A binder for the DUF1857 domain-containing protein from Aquaspirillaceae faced a site of mixed chemistry. Aromatic and aliphatic side chains lay among polar and charged ones, so covering the greasy surface risked burying polar groups without partners. All structures and binding effects described here were computed, and however plausible, none was measured.

Target sequence: MYFEHVIQVNDLSKPLLAVIPRDTLWRGLLRRAERPQDFLPDLAQGEIIERGDGWFRRVVQMGTLQVHDRVTLHPGQRLQYDTAAGEGYPASRLTVSIEEPETDALFVRFVYQSELPEQTPADGEVDYIAYLKSAYQQMDIDALVMLRRMVEAGELE

Starting binder, a 66-residue minibinder: MSSKERRALLLEAKKFLFPLFFPNPGGSPSEDEITKFLMENFNLTSPEAKEILDEAIEEFLRRRRR

Modelled complex:
Amino acid sequence: MYFEHVIQVNDLSKPLLAVIPRDTLWRGLLRRAERPQDFLPDLAQGEIIERGDGWFRRVVQMGTLQVHDRVTLHPGQRLQYDTAAGEGYPASRLTVSIEEPETDALFVRFVYQSELPEQTPADGEVDYIAYLKSAYQQMDIDALVMLRRMVEAGELE
Amino acid sequence: MSSKERRALLLEAKKFLFPLFFPNPGGSPSEDEITKFLMENFNLTSPEAKEILDEAIEEFLRRRRR
């Protein structure tokens, strides 16, 4: 599976919308990786089990599902989540990048790469791949809404 | 399973079928993996889990298109 999308963070044409600085956006994206429970308190519990220079490894518990990954950091620029293949899961990667085509015109690009095969559903069958893409996009939208709320509450300083 | 129990399971299953692999959205399970998750977490047979999954997916996609 391959899927990417872009979310606008700052809309400079909207003067009543507070401008989020790049460093603040970075801290919010990093917090989402380090403390997923701050974004989804009822659904996820994350724990960092190992740290190194520019990376950490996580265990994330969601119900009975446990996910292990490695997060690689490029401070102020991007995060990369890697899950190795194994235990019935295909290998996968999410790359989250900050884009700034003009000063303070901030966007976040999400790139999903997975060994999960894409298939065209037969007539009358559900489109599982379309569901995954739509739900990933909605999750990322909701995360950036929460990030802005955290900024407004002074929680990312 | 009663109709009331089925509705309650559908509502709970929807929380987990919105990809709850945030904060690791790169962990994309196969449809078989999600079915197994539903069987284990909701004590369902394979046909029951598949039916709930299909209903939840269709409802989610319908709302996004409208």
């Amino acid at each position: 599976m391959y899927f990417e999308h872009v979310i606008q963070v700052n809309d400079l044409s909207k003067p009543l919308l507070a401008v989020i600085p790049r460093d603040t956006l970075w801290r919010g994206l990093l917090r989402r990786a380090e403390r997923p429970q701050d974004f989804l308190p009822d659904l996820a519990q994350g724990e960092i089990i190992e740290r190194g220079d520019g990376w950490f490894r996580r265990v994330v518990q969601m119900g009975t599902l446990q996910v292990h990954d490695r997060v690689t950091l490029h401070p102020g620029q991007r995060l990369q989540y890697d899950t190795a293949a194994g235990e019935g899961y295909p290998a996968s990667r999410l790359t989250v990048s900050i884009e700034e085509p003009e000063t303070d015109a901030l966007f976040v690009r999400f790139v999903y790469q997975s060994e999960l095969p894409e298939q065209t559903p037969a007539d009358g069958e559900v489109d599982y791949i379309a569901y995954l893409k739509s739900a990933y996009q909605q999750m990322d939208i909701d995360a950036l809404v929460m990030l802005r709320r955290m900024v407004e509450a002074g929680e990312l300083e | 399973m009663s109709s009331k129990e089925r509705r309650a399971l559908l509502l709970e299953a929807k929380k987990f079928l919105f990809p709850l692999f945030f904060p690791n959205p790169g962990g994309s399970p196969s449809e078989d993996e999600i079915t197994k998750f539903l069987m284990e977490n909701f004590n369902l047979t394979s046909p029951e889990a598949k039916e709930i999954l299909d209903e939840a997916i269709e409802e989610f996609l319908r709302r996004r298109r409208r």

Each trial mutated the baseline, the best design up to that point. Mutated positions belong to the binder, and the residues they contact belong to the target.

## Trial 1: E31K

Glu31, in the second helix, had no assignable contacts because the starting design could not be placed reliably on the target. With E31K, the binder was predicted to bind more avidly, and it became the baseline. Lys31 lay against Tyr128, perhaps because a long, positively charged side chain suited the aromatic ring better than a carboxylate did.

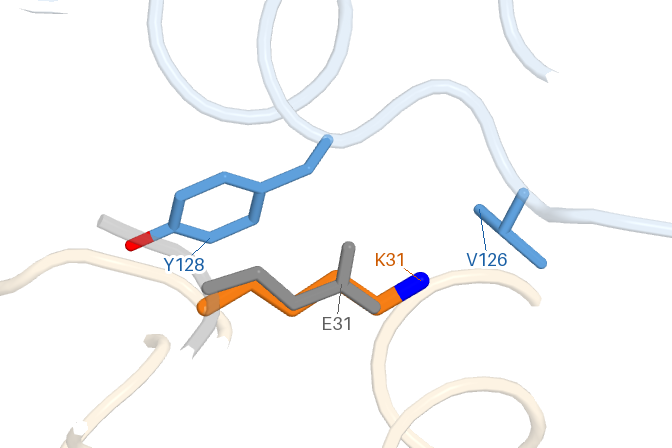
E31K beside target Val126 and Tyr128, with the old side chain gray, the new one orange and target residues blue. Throughout, dashed lines are the polar contacts of just the one model drawn; the text follows the consensus of the predictions, so the two can differ.

## Trial 2: L20M

Leu20, in the first helix, touched Met139. The binder with L20M was expected to bind about as avidly as the baseline, which was retained. Met20 met Leu43 instead, apparently trading one hydrophobic contact for a comparable one.

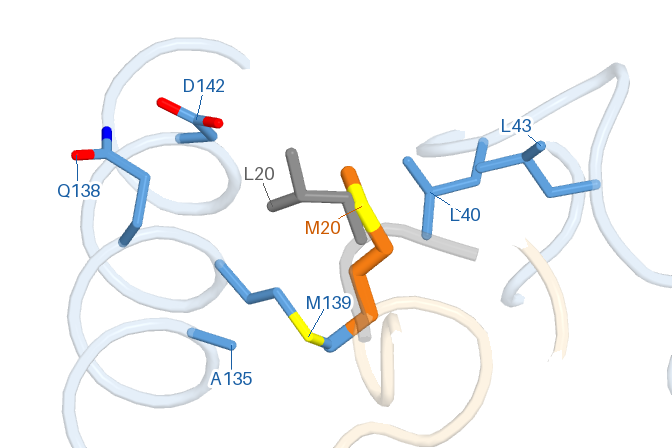
L20M with target Leu40, Leu43 and Met139.

## Trial 3: F21M

Phe21, also in the first helix, rested on Leu43. In silico, F21M left affinity essentially unaltered and was not kept. Met21 reached Tyr128, Tyr131 and Leu132 in a shifted pose. Neighboring binder residues gained hydrophobic contacts, but binder Leu17 lost its backbone hydrogen bond to Tyr131, so the changes may have canceled.

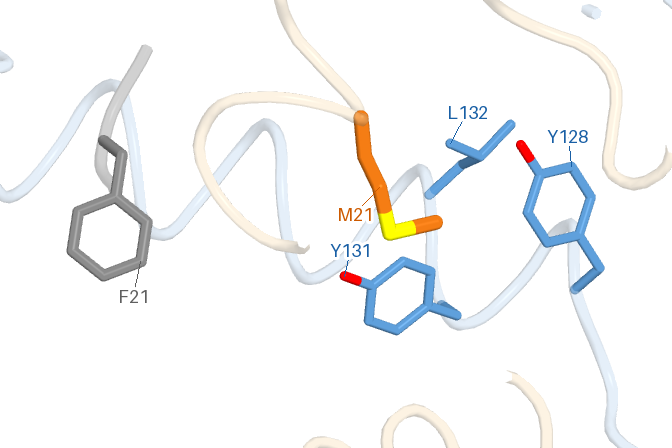
F21M near target Tyr128, Tyr131 and Leu132, with the old binder overlaid on the new pose.

## Trial 4: F18M and L20N

In the first helix, Phe18 made a backbone hydrogen bond to Tyr131, and Leu20 touched Met139. The double variant's affinity was estimated to be close to that of the baseline, which stood. Met18 only grazed Tyr131, while Asn20 lay against Leu40. Neither original side chain seemed essential in this pose, though opposing effects could have been hidden.

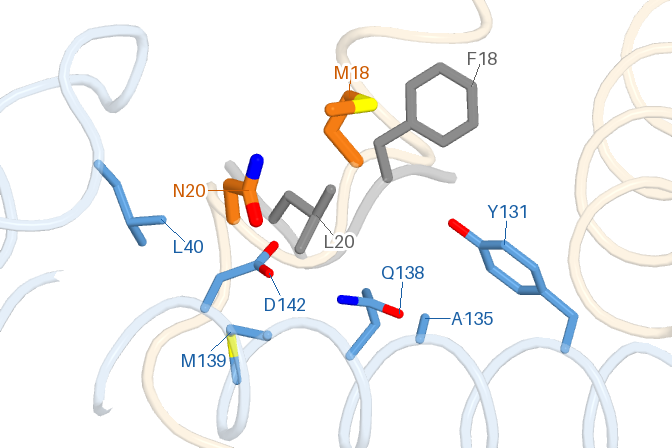
F18M and L20N with target Leu40, Tyr131 and Met139.

## Trial 5: P23A and P25I

Pro23 ended the first helix against Pro36 and Val60, and Pro25, in the following loop, contacted Leu94, Tyr112 and Tyr136. Once both were replaced, the modelled grip was about as tight as before, and the pair was set aside. Ala23 met Met62, and Ile25 met Tyr81 and Leu94. Added hydrophobic contacts nearby may have offset lost hydrogen bonds to target Tyr131 and Asp69.

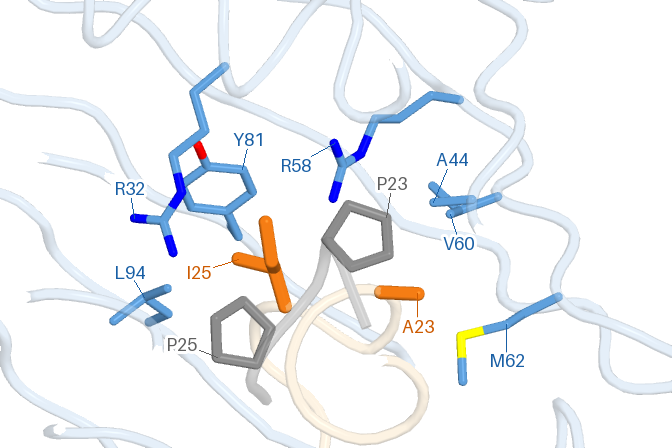
P23A and P25I among target Val60, Met62, Tyr81 and Leu94.

## Trial 6: F21I

Phe21 still leaned on Leu43. The prediction for F21I was that binding stayed flat, so phenylalanine remained. Ile21 settled among Tyr131, Leu132 and Tyr136. As with methionine, a different hydrophobic side chain found different partners without evident benefit.

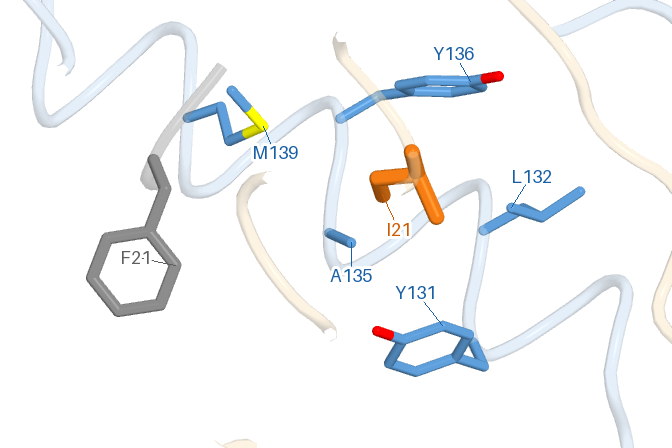
F21I near target Tyr131, Leu132 and Tyr136, with the old binder overlaid on the new pose.

## Trial 7: K31M

Lys31 lay against Tyr128. With K31M, the binder was predicted to bind far less avidly, and the mutation was discarded. The variant had no dependable pose. Methionine offered similar reach without a charge, so this result and the earlier one with glutamate suggested that the positive charge mattered, possibly through a cation–π interaction.

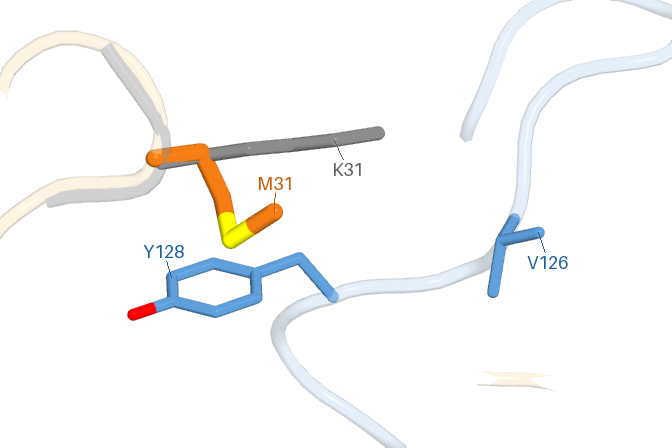
K31M beside target Val126 and Tyr128, with the variant overlaid on the earlier design's pose.

## Trial 8: G26R

Gly26, in the loop after the first helix, hydrogen-bonded to Ser92 through its backbone. The binder with G26R was expected to bind less avidly than the baseline and was dropped. Its placement became uncertain. Arginine probably crowded a close backbone approach, or disfavored a turn that glycine allowed.

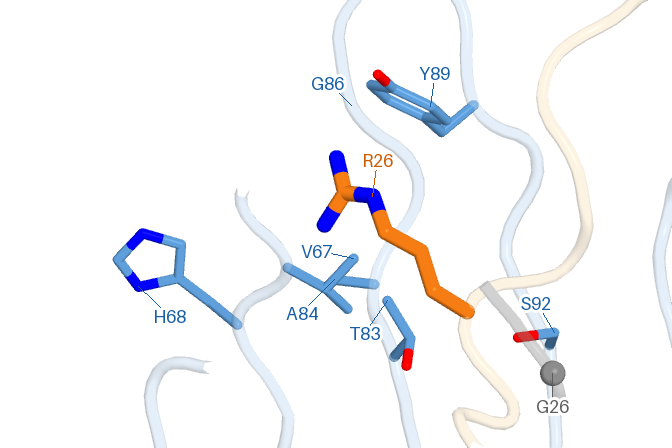
G26R among target Val67, Thr83, Tyr89 and Ser92.

## Trial 9: F21M and E58Q

Phe21 touched Leu43, and Glu58, in the third helix, touched Val126. In silico, the two mutations together made little difference to affinity, and neither was adopted. Met21 had no consistent partner this time, while Gln58 kept Val126. That contact presumably relied on the side chain's hydrocarbon portion rather than its charge.

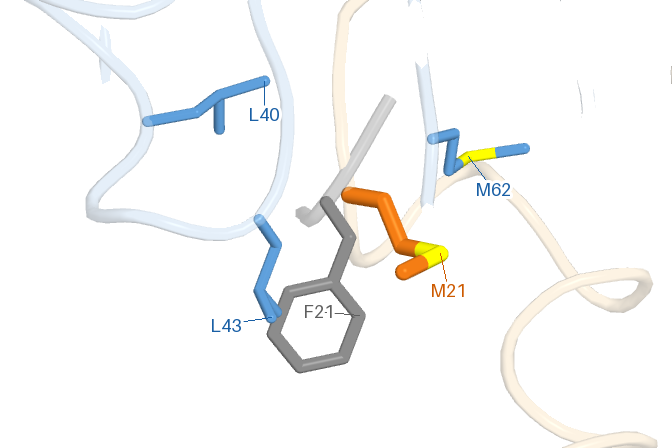
F21M with target Leu40, Leu43 and Met62.

## Trial 10: F18Y and P19N

Phe18 made its backbone hydrogen bond to Tyr131, and Pro19, next along the helix, contacted Tyr131, Ala135 and Tyr136. This variant's affinity was estimated to be much higher than the baseline's, and it became the new baseline.

Tyr18 now lay against Leu40 and Met139 and hydrogen-bonded to Asp142, while Asn19 only brushed Leu40 and Leu43. Binder Leu20 reached Met62, and binder Phe21 reached Tyr131 and Leu132, although hydrogen bonds to target Tyr131, Asp69 and Tyr136 were lost. Tyrosine plausibly suited a greasy patch bordered by a carboxylate, and removing proline may have let the helix reseat. Neither mutation was tried alone, so the credit could not be divided.

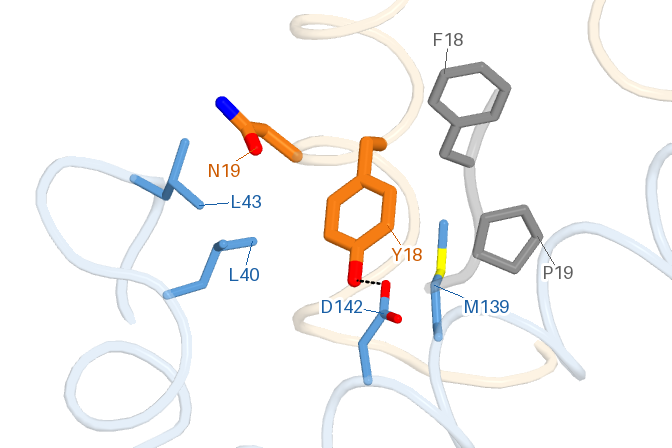
F18Y and P19N near target Leu40, Leu43, Met139 and Asp142, with the old binder overlaid on the new pose.

## Trial 11: F22M

Phe22, in the first helix, nestled among Phe39, Leu40, Met139 and Ala143. Once F22M was made, the modelled grip was looser, so phenylalanine stayed. Met22 kept the other partners but lost Phe39. The pocket seemed to favor a broad aromatic ring, and contacts gained elsewhere did not compensate.

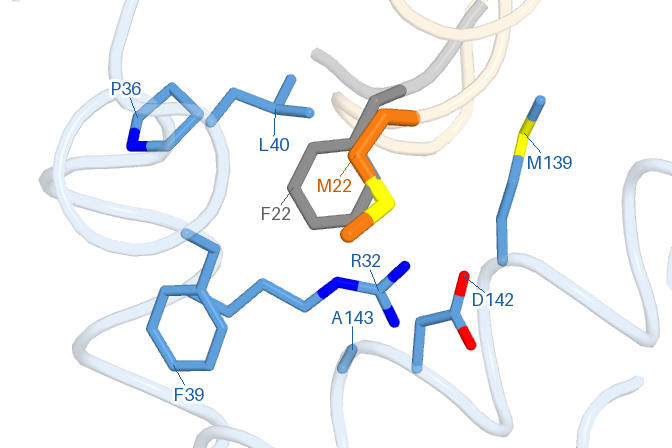
F22M among target Phe39, Leu40, Met139 and Ala143.

## Trial 12: P23A

Pro23 touched Pro36 and Val60 and made a backbone hydrogen bond to Arg58. The prediction for P23A was that binding went up, and it joined the baseline. Ala23 kept Val60 and the hydrogen bond, exchanging Pro36 for Leu43. Binder Phe22 picked up Pro36, and binder Phe16 and Asn19 reached Met62, though binder Pro25 lost Leu94. Alanine may have let the helix end settle more snugly. In trial 5, either P25I or the older background could have masked this benefit.

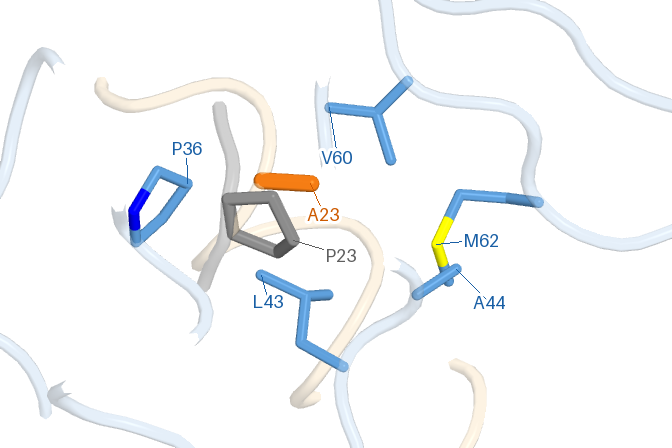
P23A with target Pro36, Leu43, Val60 and Met62.

## Trial 13: L17M and F21L

In the first helix, Leu17 skimmed Tyr131 and Met139, while Phe21 now contacted Tyr131, Leu132, Tyr136 and Met139. With both mutations, the binder was predicted to bind much as before, and the baseline held. Met17 rested on Tyr131, and Leu21 kept all of phenylalanine's partners. Position 21 again seemed to need no aromatic ring.

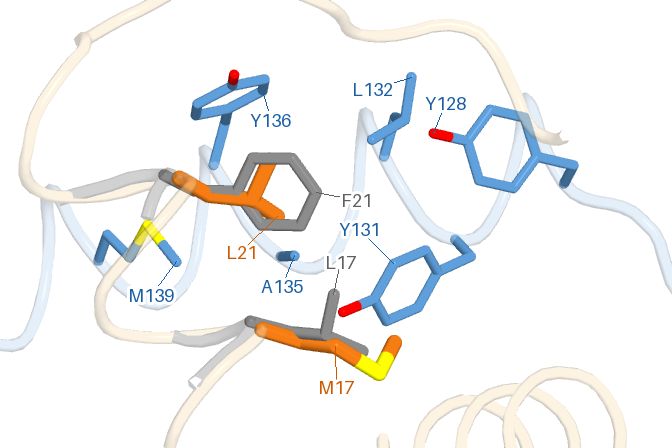
L17M and F21L near target Tyr131, Leu132, Tyr136 and Met139.

## Trial 14: S28Y

Ser28, in the loop, hydrogen-bonded to Ser114 and touched Leu116. The binder with S28Y was expected to bind less avidly than the baseline and was not pursued. Tyr28 spread across Met1, Tyr112, Ser114, Leu116, Leu132 and Tyr136, but the hydrogen bond disappeared, and binder Ile34 left Tyr128. The extra surface probably could not repay the lost polar contact and the displacement.

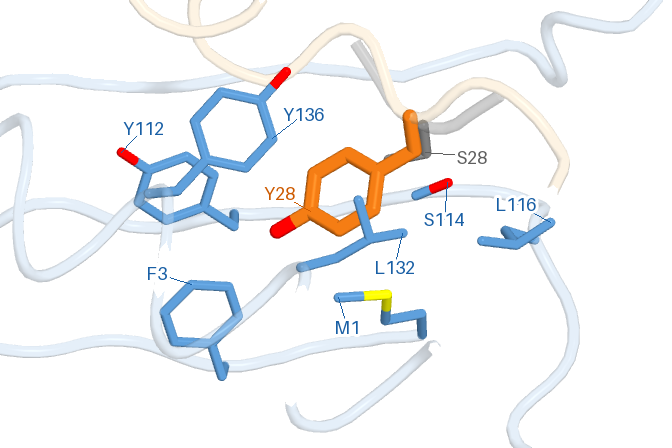
S28Y among target Met1, Tyr112, Ser114, Leu116 and Tyr136.

## Trial 15: G27V

Gly27, in the same loop, made a backbone hydrogen bond to Tyr136. In silico, G27V did not appreciably alter affinity, so glycine was retained. Val27 preserved the bond and added Val67 and Tyr89, but binder Asn19, Phe21 and Phe22 each lost a contact. There was apparently room for a side chain, at some cost to the first helix.

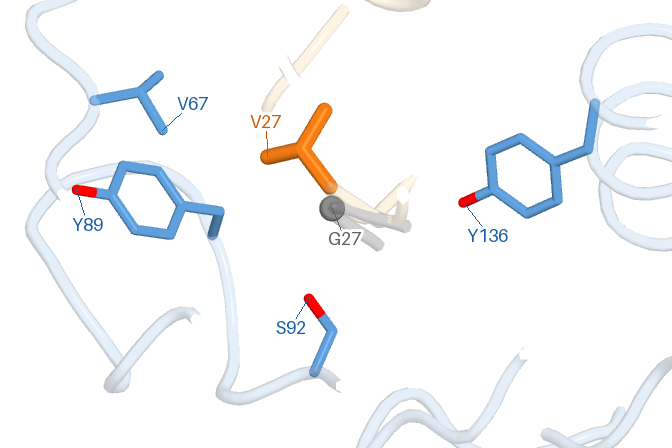
G27V with target Val67, Tyr89 and Tyr136.

## Trial 16: R64Y

Arg64, in the third helix, touched Ser134 and hydrogen-bonded to Gln137 and Gln138. The R64Y variant's affinity was estimated to be close to the baseline's, and it was not carried forward. Tyr64 kept only a packing contact with Gln138, suggesting that these peripheral hydrogen bonds contributed little.

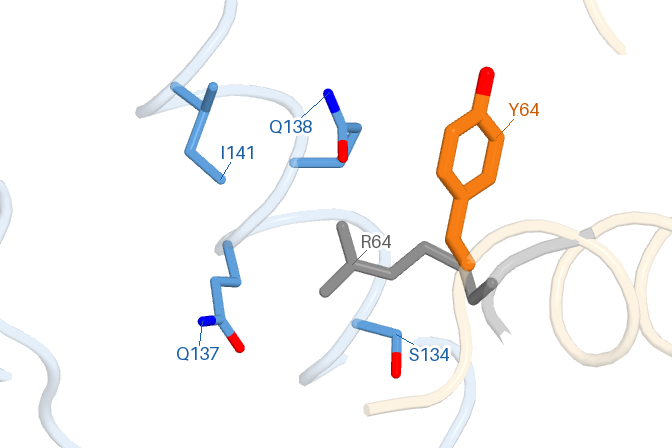
R64Y beside target Ser134, Gln137 and Gln138.

## What the predictions favored

The best design came from trial 12 and carried E31K, F18Y, P19N and P23A. It had a confidently modelled interface and was predicted to bind far better than the start.

Final sequence: MSSKERRALLLEAKKFLYNLFFANPGGSPSKDEITKFLMENFNLTSPEAKEILDEAIEEFLRRRRR

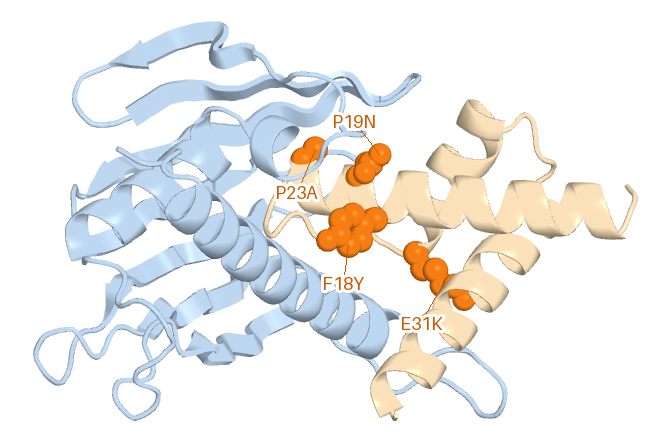
The final complex, with the target pale blue, the binder pale orange and the mutated side chains as orange spheres.

The predictions favored a first helix that presented aromatic rings to the target's Phe39, Leu40 and Met139, using Phe22 and Tyr18. The latter, introduced together with Asn19, also hydrogen-bonded to target Asp142. Alanine was preferred to proline at binder position 23, and lysine at position 31, against target Tyr128. Small loop residues preserved hydrogen bonds, from Gly26 to target Ser92 and from Ser28 to target Ser114.

Binder position 21 accepted several hydrophobic side chains, and positions 20, 27 and 64 tolerated the replacements tried. The changes to avoid were glutamate or methionine at 31, loss of the ring at 22, and bulky side chains at 26 or 28, even when the bulk covered more of the target.